# Minibinder variants against bacterial CheW

Target, the bacterial chemotaxis protein CheW: MSTSRQYCTFLINHLLMGIDVLEVQEVIRGRPLTPVPLAPDAVHGLINLRGQIVTAVDLRRRLALPGRAPEAPTMLIVVRLGAEVAALIADDIGDVLEVDTASFELPPETLSPAAQHLIIGVQKLPQRLLHILDAARCADVAA

Starting minibinder, 85 residues: SKKKAIKKFKKQLVEFMIELREQLKDIEDEEIFKKQINRALEIVYPMTKDYFKKRGLLKPFEKVMEKVAAVAPKNDESLLKLLDE

Predicted complex (target, then binder):
């Protein structure tokens, strides 16, 4: 009997991405960030989440994708990584999807090196691919 | 110049910490407030260390971080005084 897994889904440059819903603490609208001076390109800033300072990581930069329009709205996918919390900046939120893990496939070889590092697999859906991200790698901006 | 880069970074870091203190002003527990201020500096340090290390500026960078860390939990005035040095 195959198992299923639920993914919190979201859009990055028109690509449908997913992170295991069990790793997601919450999803919130983008908010003003406190930019970090001279931080790595992917670090967009720090946010205050109910009195906790959390790093906000720009997934477009992590995936080496073009920047978004200056005033485009964003969503924050807040992920739990052991004792740490990080916010991943996405273009928009999608549905929570339940998929059969037996249909999990390795990522296409045509992905950029940055995408291959962060995308651990894909799931085929009726009209598109769901790209499964490794949340810890996405948040690891020092690497 | 190398001296200009460190002075610019110090100004940016002080301004960053003042903005952060404003965003955290609603934290009533002073120990929790100071913990979050210190956490922010702990996040910034590894992010910016390599930039200055590659430019031969590691010691001045660490001195700036140390001075800011000593006063950032206290108040905005102490942070601003660092810009006069």

The site on CheW combines a largely nonpolar loop, Thr34 to Pro40, with strands carrying Leu46, Asn48 and Ile53. The target's Glu84 and its tail, Val141 to Ala143, also belong to the site. The binder meets this surface mainly through helices 1 and 2.

Every rise, fall or lack of change described here is a computational estimate, as is every structure; none is measured. Each candidate mutates the reference, the best binder so far, which at first is the starting design.

## Candidate 1

Three mutations come together: leucine 24 to isoleucine, isoleucine 43 to glutamine and methionine 47 to phenylalanine. Computed binding goes down. On helix 1, Ile24 still touches target Asn48 but loses Ile53. On helix 2, Gln43 stays against target Leu46 and adds a hydrogen bond to Thr55, while Phe47 trades target Val36 for Val141 and Ala142. A polar amide beside a leucine may be costly, but the three effects cannot be separated.

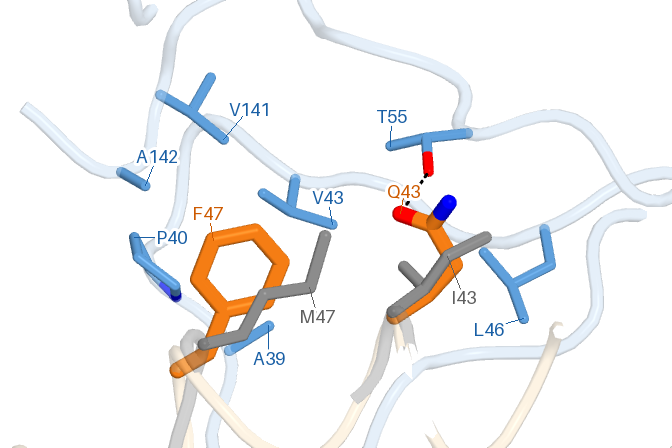
Methionine 47 to phenylalanine and isoleucine 43 to glutamine, with old side chains gray, new ones orange and target residues, including Val43, Leu46 and Thr55, blue. The close-ups each come from a single predicted structure, whose polar contacts are dashed; the text counts only contacts that most of the models share.

## Candidate 2

With phenylalanine 16 to glutamate, computed binding goes down. The helix 1 ring covers target Thr34, Pro35, Val36, Pro37 and Leu46, whereas glutamate reaches only the first two. A charged group is probably a poor replacement on so nonpolar a patch.

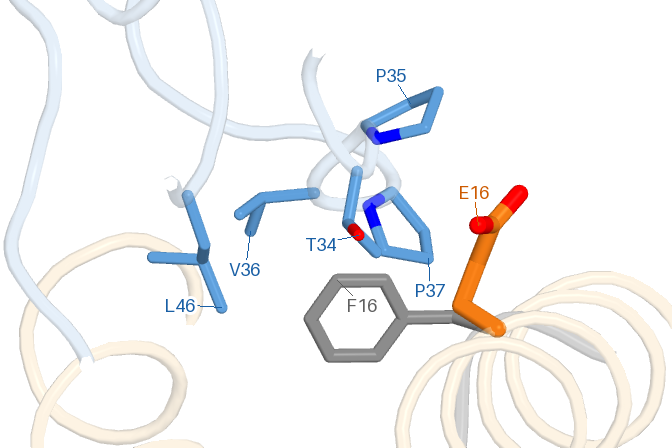
Phenylalanine 16 to glutamate, beside target Thr34 to Pro37 and Leu46.

## Candidate 3

Mutating glutamine 23 to alanine leaves computed binding about level. This helix 1 position loses its side-chain hydrogen bond to target Thr34 but keeps the one from its backbone to Asn48. The lost bond seems to be worth little in this setting. The reference retains glutamine.

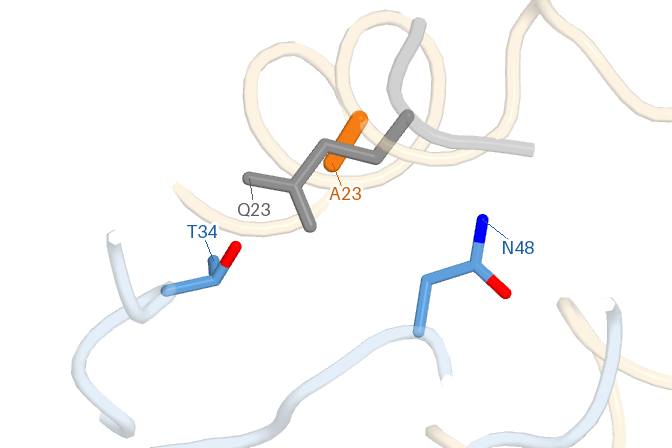
Glutamine 23 to alanine, with target Thr34 and Asn48.

## Candidate 4

Methionine 47 to leucine makes little difference to computed binding and is not kept. Leucine holds on to target Ala39 and Val43, exchanging Val36 and Pro40 for Val141 and Ala142. One set of nonpolar contacts plausibly offsets the other.

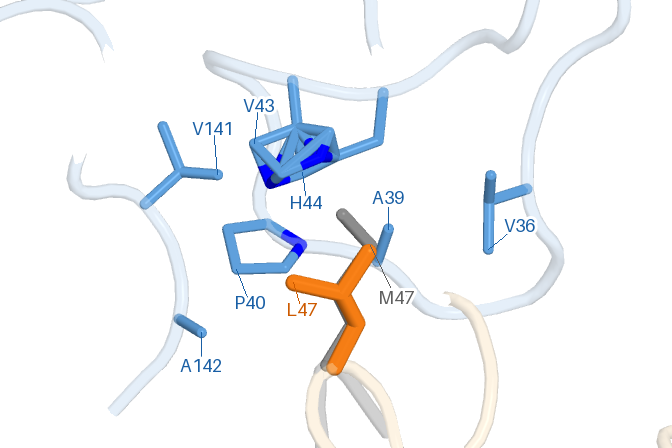
Methionine 47 to leucine, among target residues including Val36, Ala39, Val43 and Val141.

## Candidate 5

Alanine 40 to phenylalanine sends computed binding sharply down. The alanine, on helix 2, only grazes target Leu46 and Ile53. The mutant cannot be placed reliably on the target, so its contacts are unknown, but a likely explanation is that a ring does not fit where the methyl group sits.

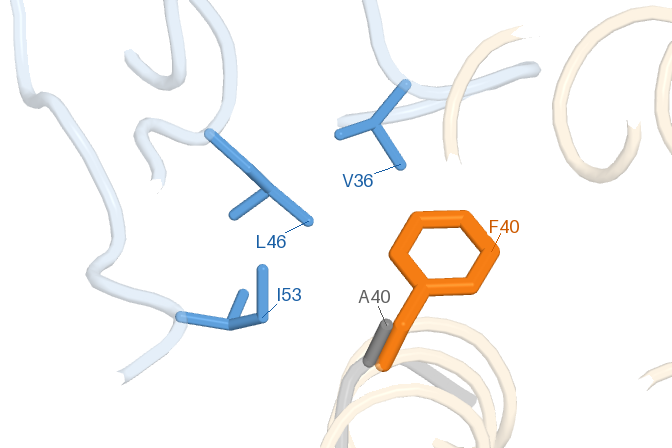
Alanine 40 to phenylalanine, near target Val36, Leu46 and Ile53.

## Candidate 6

With methionine 47 to tyrosine, computed binding goes up, and this candidate becomes the reference. Tyrosine keeps target Ala39, Pro40 and Val43, gives up Val36, reaches Ala143 and hydrogen-bonds to the backbone of Val141. A ring with a polar tip may suit the space between the target's loop and tail. Elsewhere, binder Leu20 gains target Leu46 and binder Arg39 gains target Ile53, while helix 1 loses some contact with the loop.

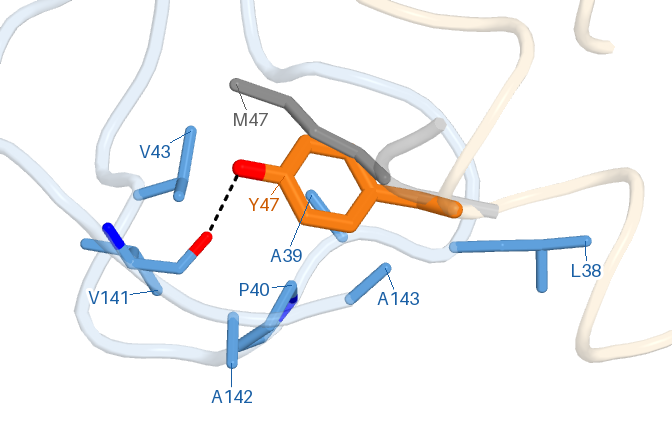
Methionine 47 to tyrosine, with target Ala39, Pro40, Val43 and Val141 to Ala143.

## Candidate 7

Changing arginine 39 to lysine moves computed binding up, and the lysine is carried forward. On helix 2, either residue lies against target Ile53 and forms a salt bridge with Glu84. Lysine adds a hydrogen bond to the Ile53 backbone, suggesting that its compact charged tip serves both partners more easily.

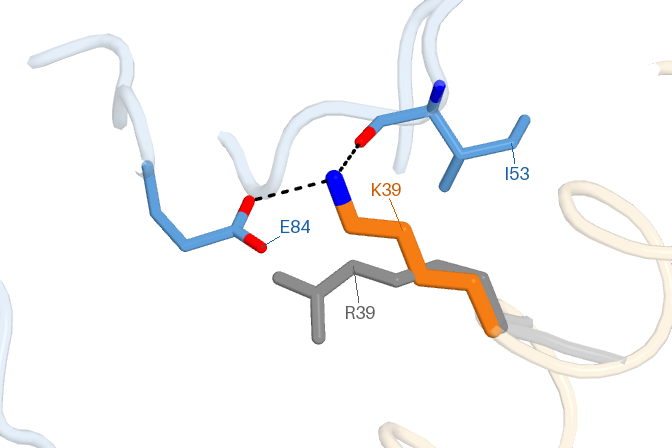
Arginine 39 to lysine, with target Ile53 and Glu84.

## Candidate 8

This candidate combines glutamine 12 to valine, leucine 20 to isoleucine and phenylalanine 52 to glutamate. Computed binding goes up, and all three enter the reference. On helix 1, Val12 rests on target Pro37, which glutamine hardly reached, and Ile20 adds target Ile53 to Thr34 and Leu46. On helix 2, Glu52 gives up the ring's contact with target Leu38.

Binder Gln23 also gains hydrogen bonds to the target backbone at Leu46 and Asn48, plus contact with Ile47. Binder Tyr47 loses target Val43 and its bond to Val141, so that bond appears dispensable. A closer fit along helix 1 may explain the gain, though no single mutation can be credited.

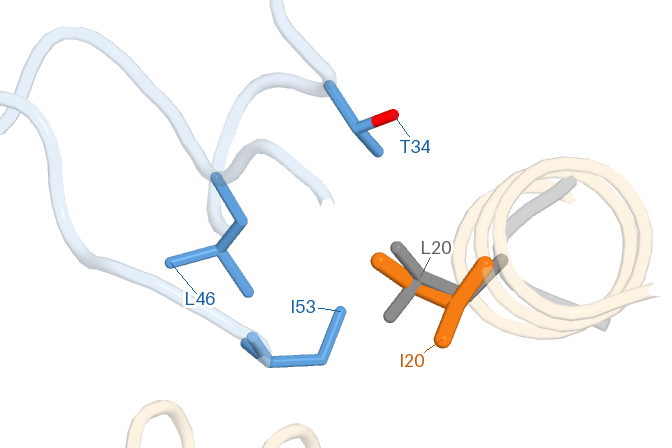
Leucine 20 to isoleucine, with target Thr34, Leu46 and Ile53.

## Candidate 9

After tyrosine 51 to glutamate, computed binding is essentially unchanged. Both side chains touch target Leu38 from helix 2, and binder Phe16 picks up target Val36. The position does not seem to require a ring, although tyrosine stays in the reference.

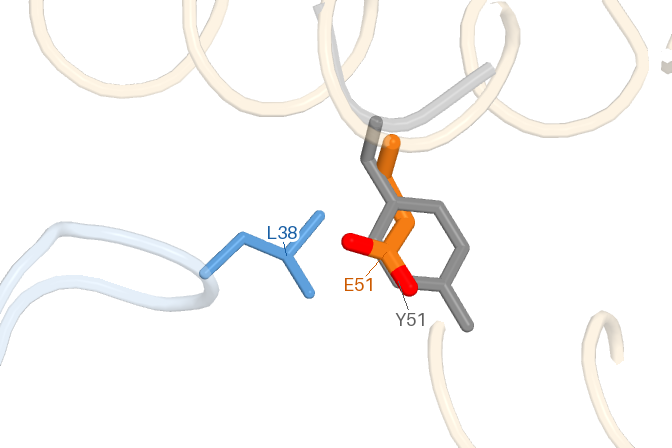
Tyrosine 51 to glutamate, beside target Leu38.

## Candidate 10

Glutamine 36 to histidine takes computed binding far down. Both residues lie against target Gly51 and Gln52 from helix 2, but the hydrogen bond to the target backbone moves from Ile53 to Gly51. Binder Ile20 and Gln23 also lose their hold on target Leu46. The rigid ring probably cannot reproduce glutamine's reach, and may unsettle the neighbouring helix.

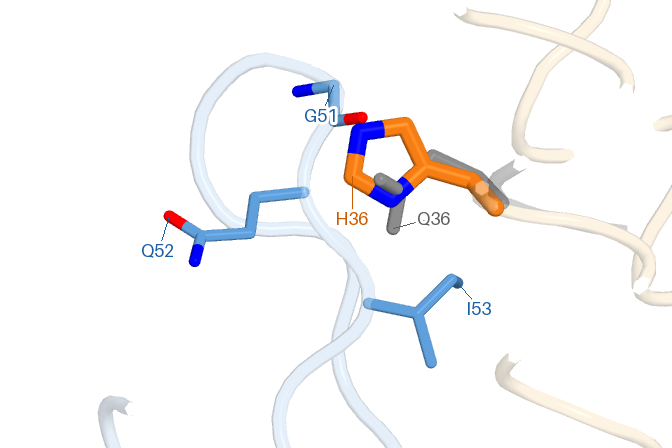
Glutamine 36 to histidine, with target Gly51, Gln52 and Ile53.

## Candidate 11

With leucine 13 to aspartate, computed binding goes down steeply. Leucine only brushes target Pro37 and aspartate makes no lasting contact, so direct interactions explain little. Binder Phe9 and Phe61 lose target Leu38, and binder Phe16 loses target Pro35. The leucine may support the binder's own packing around helix 1, which a charge would disturb.

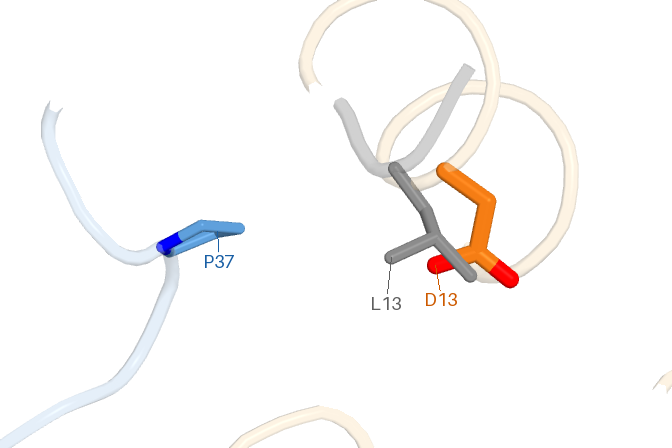
Leucine 13 to aspartate, near target Pro37.

## Candidate 12

Mutating phenylalanine 16 to tyrosine brings computed binding down by a large margin. The ring keeps target Thr34, Pro37 and Leu46 but loses Pro35, and binder Phe61 leaves target Leu38. These modest shifts hardly account for the size of the drop. Perhaps the added hydroxyl is crowded, or buried without a hydrogen-bond partner.

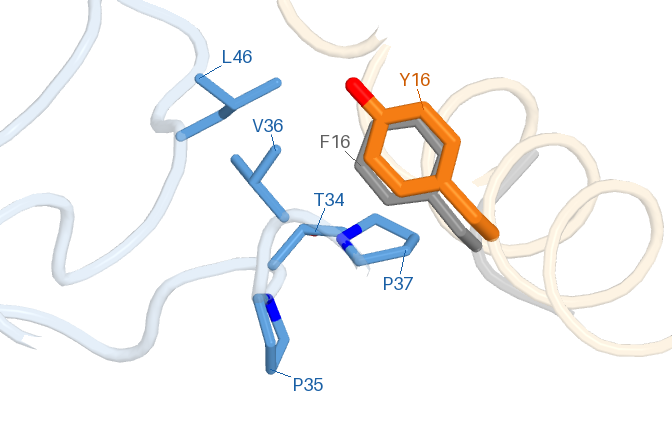
Phenylalanine 16 to tyrosine, beside target Thr34 to Pro37 and Leu46.

## Candidate 13

The mutations are isoleucine 32 to glutamate, tyrosine 47 to leucine and lysine 54 to glutamate, all on helix 2. Computed binding goes far down. Glu32 gains a hydrogen bond to target Gln52, while Glu54 loses lysine's faint contact with target Ala143. Leu47 retains target Leu38 and Ala39 but not Val36, Pro40 or Ala143, and binder Ile20 and Gln23 part from target Leu46. The lost packing may outweigh the new bond, though each mutation's share is unknown.

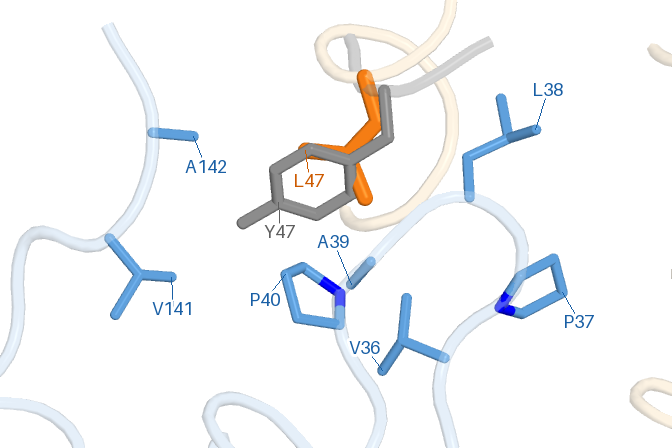
Tyrosine 47 to leucine, with target Val36 to Pro40, Val141 and Ala142.

## Candidate 14

Together, phenylalanine 16 to serine, glutamate 19 to glycine and tyrosine 47 to leucine drive computed binding sharply down. Ser16 replaces broad ring packing with a hydrogen bond to the backbone of target Pro35. Gly19 loses the hydrogen bond to target Thr34, and Leu47 lets go of target Val36 and Ala143. All three side chains shrink, and glycine tends to destabilize helices, so several causes are plausible.

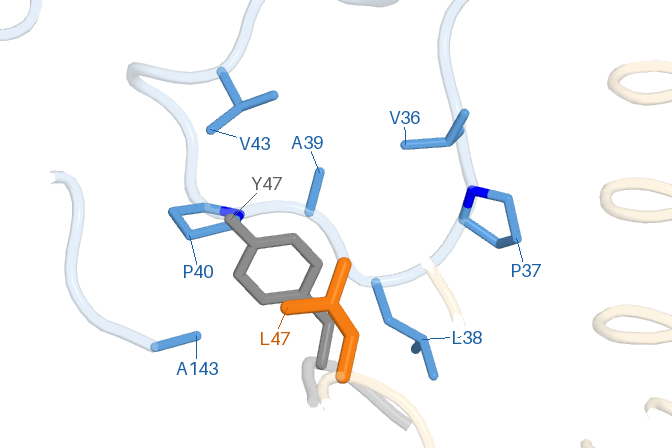
Tyrosine 47 to leucine, with target Val36 to Pro40, Val43 and Ala143.

## Candidate 15

For glutamine 23 to tyrosine, computed binding goes down heavily. Tyrosine hydrogen-bonds to the target backbone at Pro32 and Asn48, but lacks glutamine's bonds to Thr34 and Leu46. Nearby, binder Ile20 loses target Leu46 and Ile53, which suggests that the bulky ring props helix 1 away from the strands.

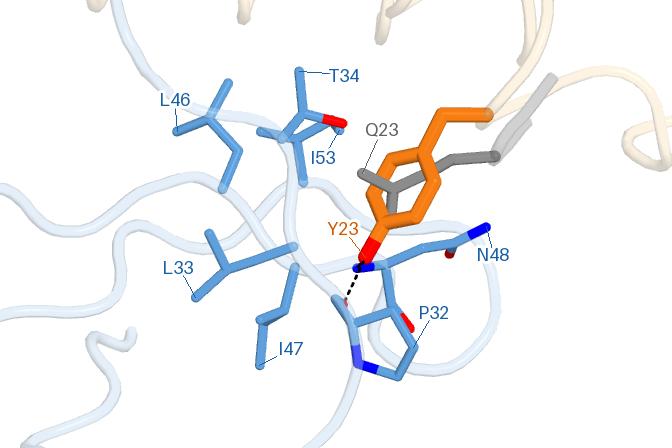
Glutamine 23 to tyrosine, among target residues including Pro32, Thr34, Leu46 and Asn48.

## Candidate 16

Valine 12 to leucine moves computed binding down. Although larger, leucine makes only glancing contact with target Pro37, where valine sits snugly. A side chain that branches close to the backbone may match the proline ring better.

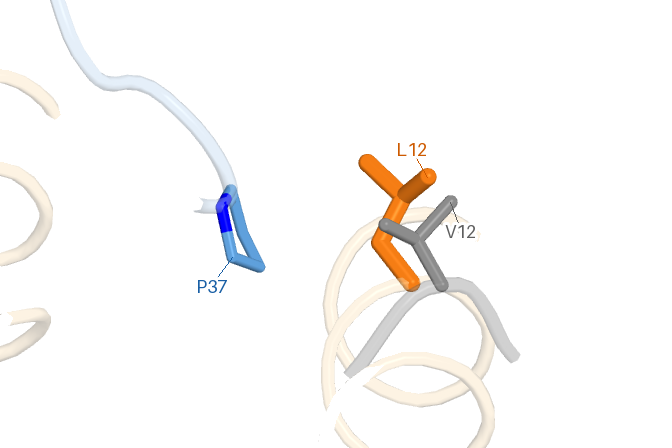
Valine 12 to leucine, beside target Pro37.

## Candidate 17

With glutamine 23 to histidine, computed binding goes a long way down. Histidine keeps the bond to target Thr34, but loses the side-chain bonds to the Leu46 and Asn48 backbone and the contact with Ile47. Binder Leu24 also loses target Asn48. Since alanine was tolerated in an earlier reference, the poor fit of a ring may matter as much as the missing bonds.

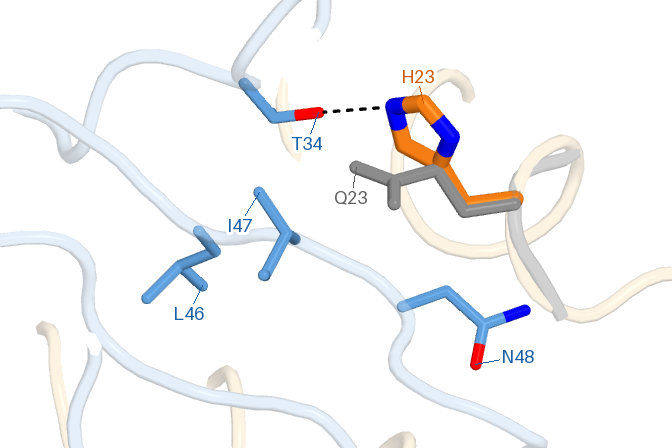
Glutamine 23 to histidine, with target Thr34 and Leu46 to Asn48.

## Candidate 18

Changing isoleucine 27 to serine brings computed binding down. From the loop after helix 1, isoleucine covers target Gly51, while serine finds no stable contact. Binder Ile20 and Gln23 lose target Leu46 as well. Glycine leaves its backbone exposed, and a sizeable nonpolar side chain probably covers it better.

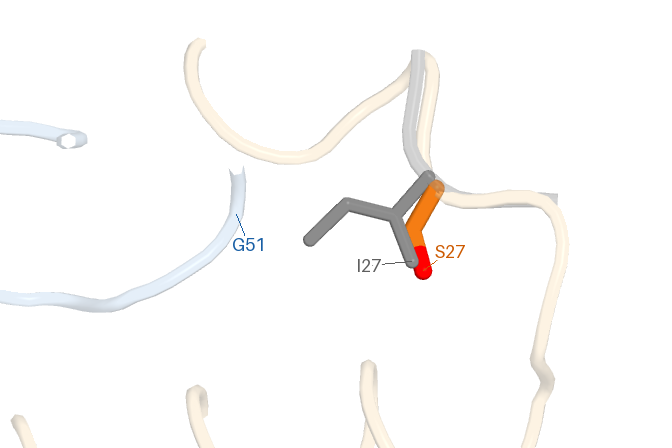
Isoleucine 27 to serine, near target Gly51.

## Candidate 19

After lysine 39 to glutamate, computed binding goes down. The salt bridge to target Glu84 disappears, along with the packing and backbone hydrogen bond at Ile53. Glutamate cannot donate that bond and is probably repelled by the target's carboxylate.

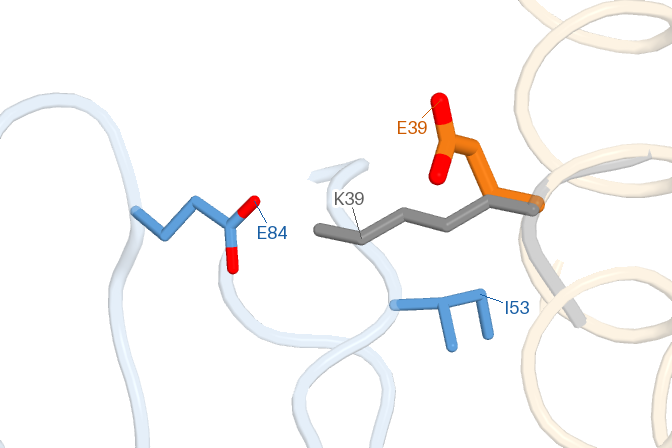
Lysine 39 to glutamate, with target Ile53 and Glu84.

## The resulting design

The best design overall is candidate 8: SKKKAIKKFKKVLVEFMIEIREQLKDIEDEEIFKKQINKALEIVYPYTKDYEKKRGLLKPFEKVMEKVAAVAPKNDESLLKLLDE

It carries glutamine 12 to valine, leucine 20 to isoleucine, arginine 39 to lysine, methionine 47 to tyrosine and phenylalanine 52 to glutamate. Its computed binding is far above that of the start, and its interface is predicted with confidence.

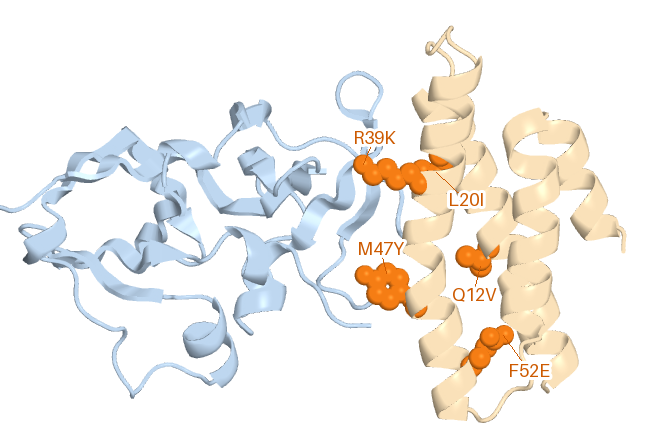
The whole final complex, with the target pale blue, the binder pale orange and side chains that differ from the start as orange spheres.

## What CheW wants from a binder

The predictions favor nonpolar cover over the target's loop and adjoining strands. On the binder, this means phenylalanine at 16, valine at 12 against target Pro37, isoleucine at 27 over target Gly51, and tyrosine at 47 spanning the target's loop and tail. Binder Ile20 fits this pattern, though it is tested only alongside other mutations.

Along the strands, the favored polar side chains are slender and flexible. Binder Gln23 and Gln36 hydrogen-bond to the target backbone, and Lys39 does so while pairing with target Glu84.

The predictions argue against rings at binder positions 23, 36 and 40, a hydroxyl or charge at 16, and acidic residues at 13 or 39. Binder position 51 tolerates glutamate, but Leu13 and the small Ala40 are best preserved, even though they scarcely touch the target.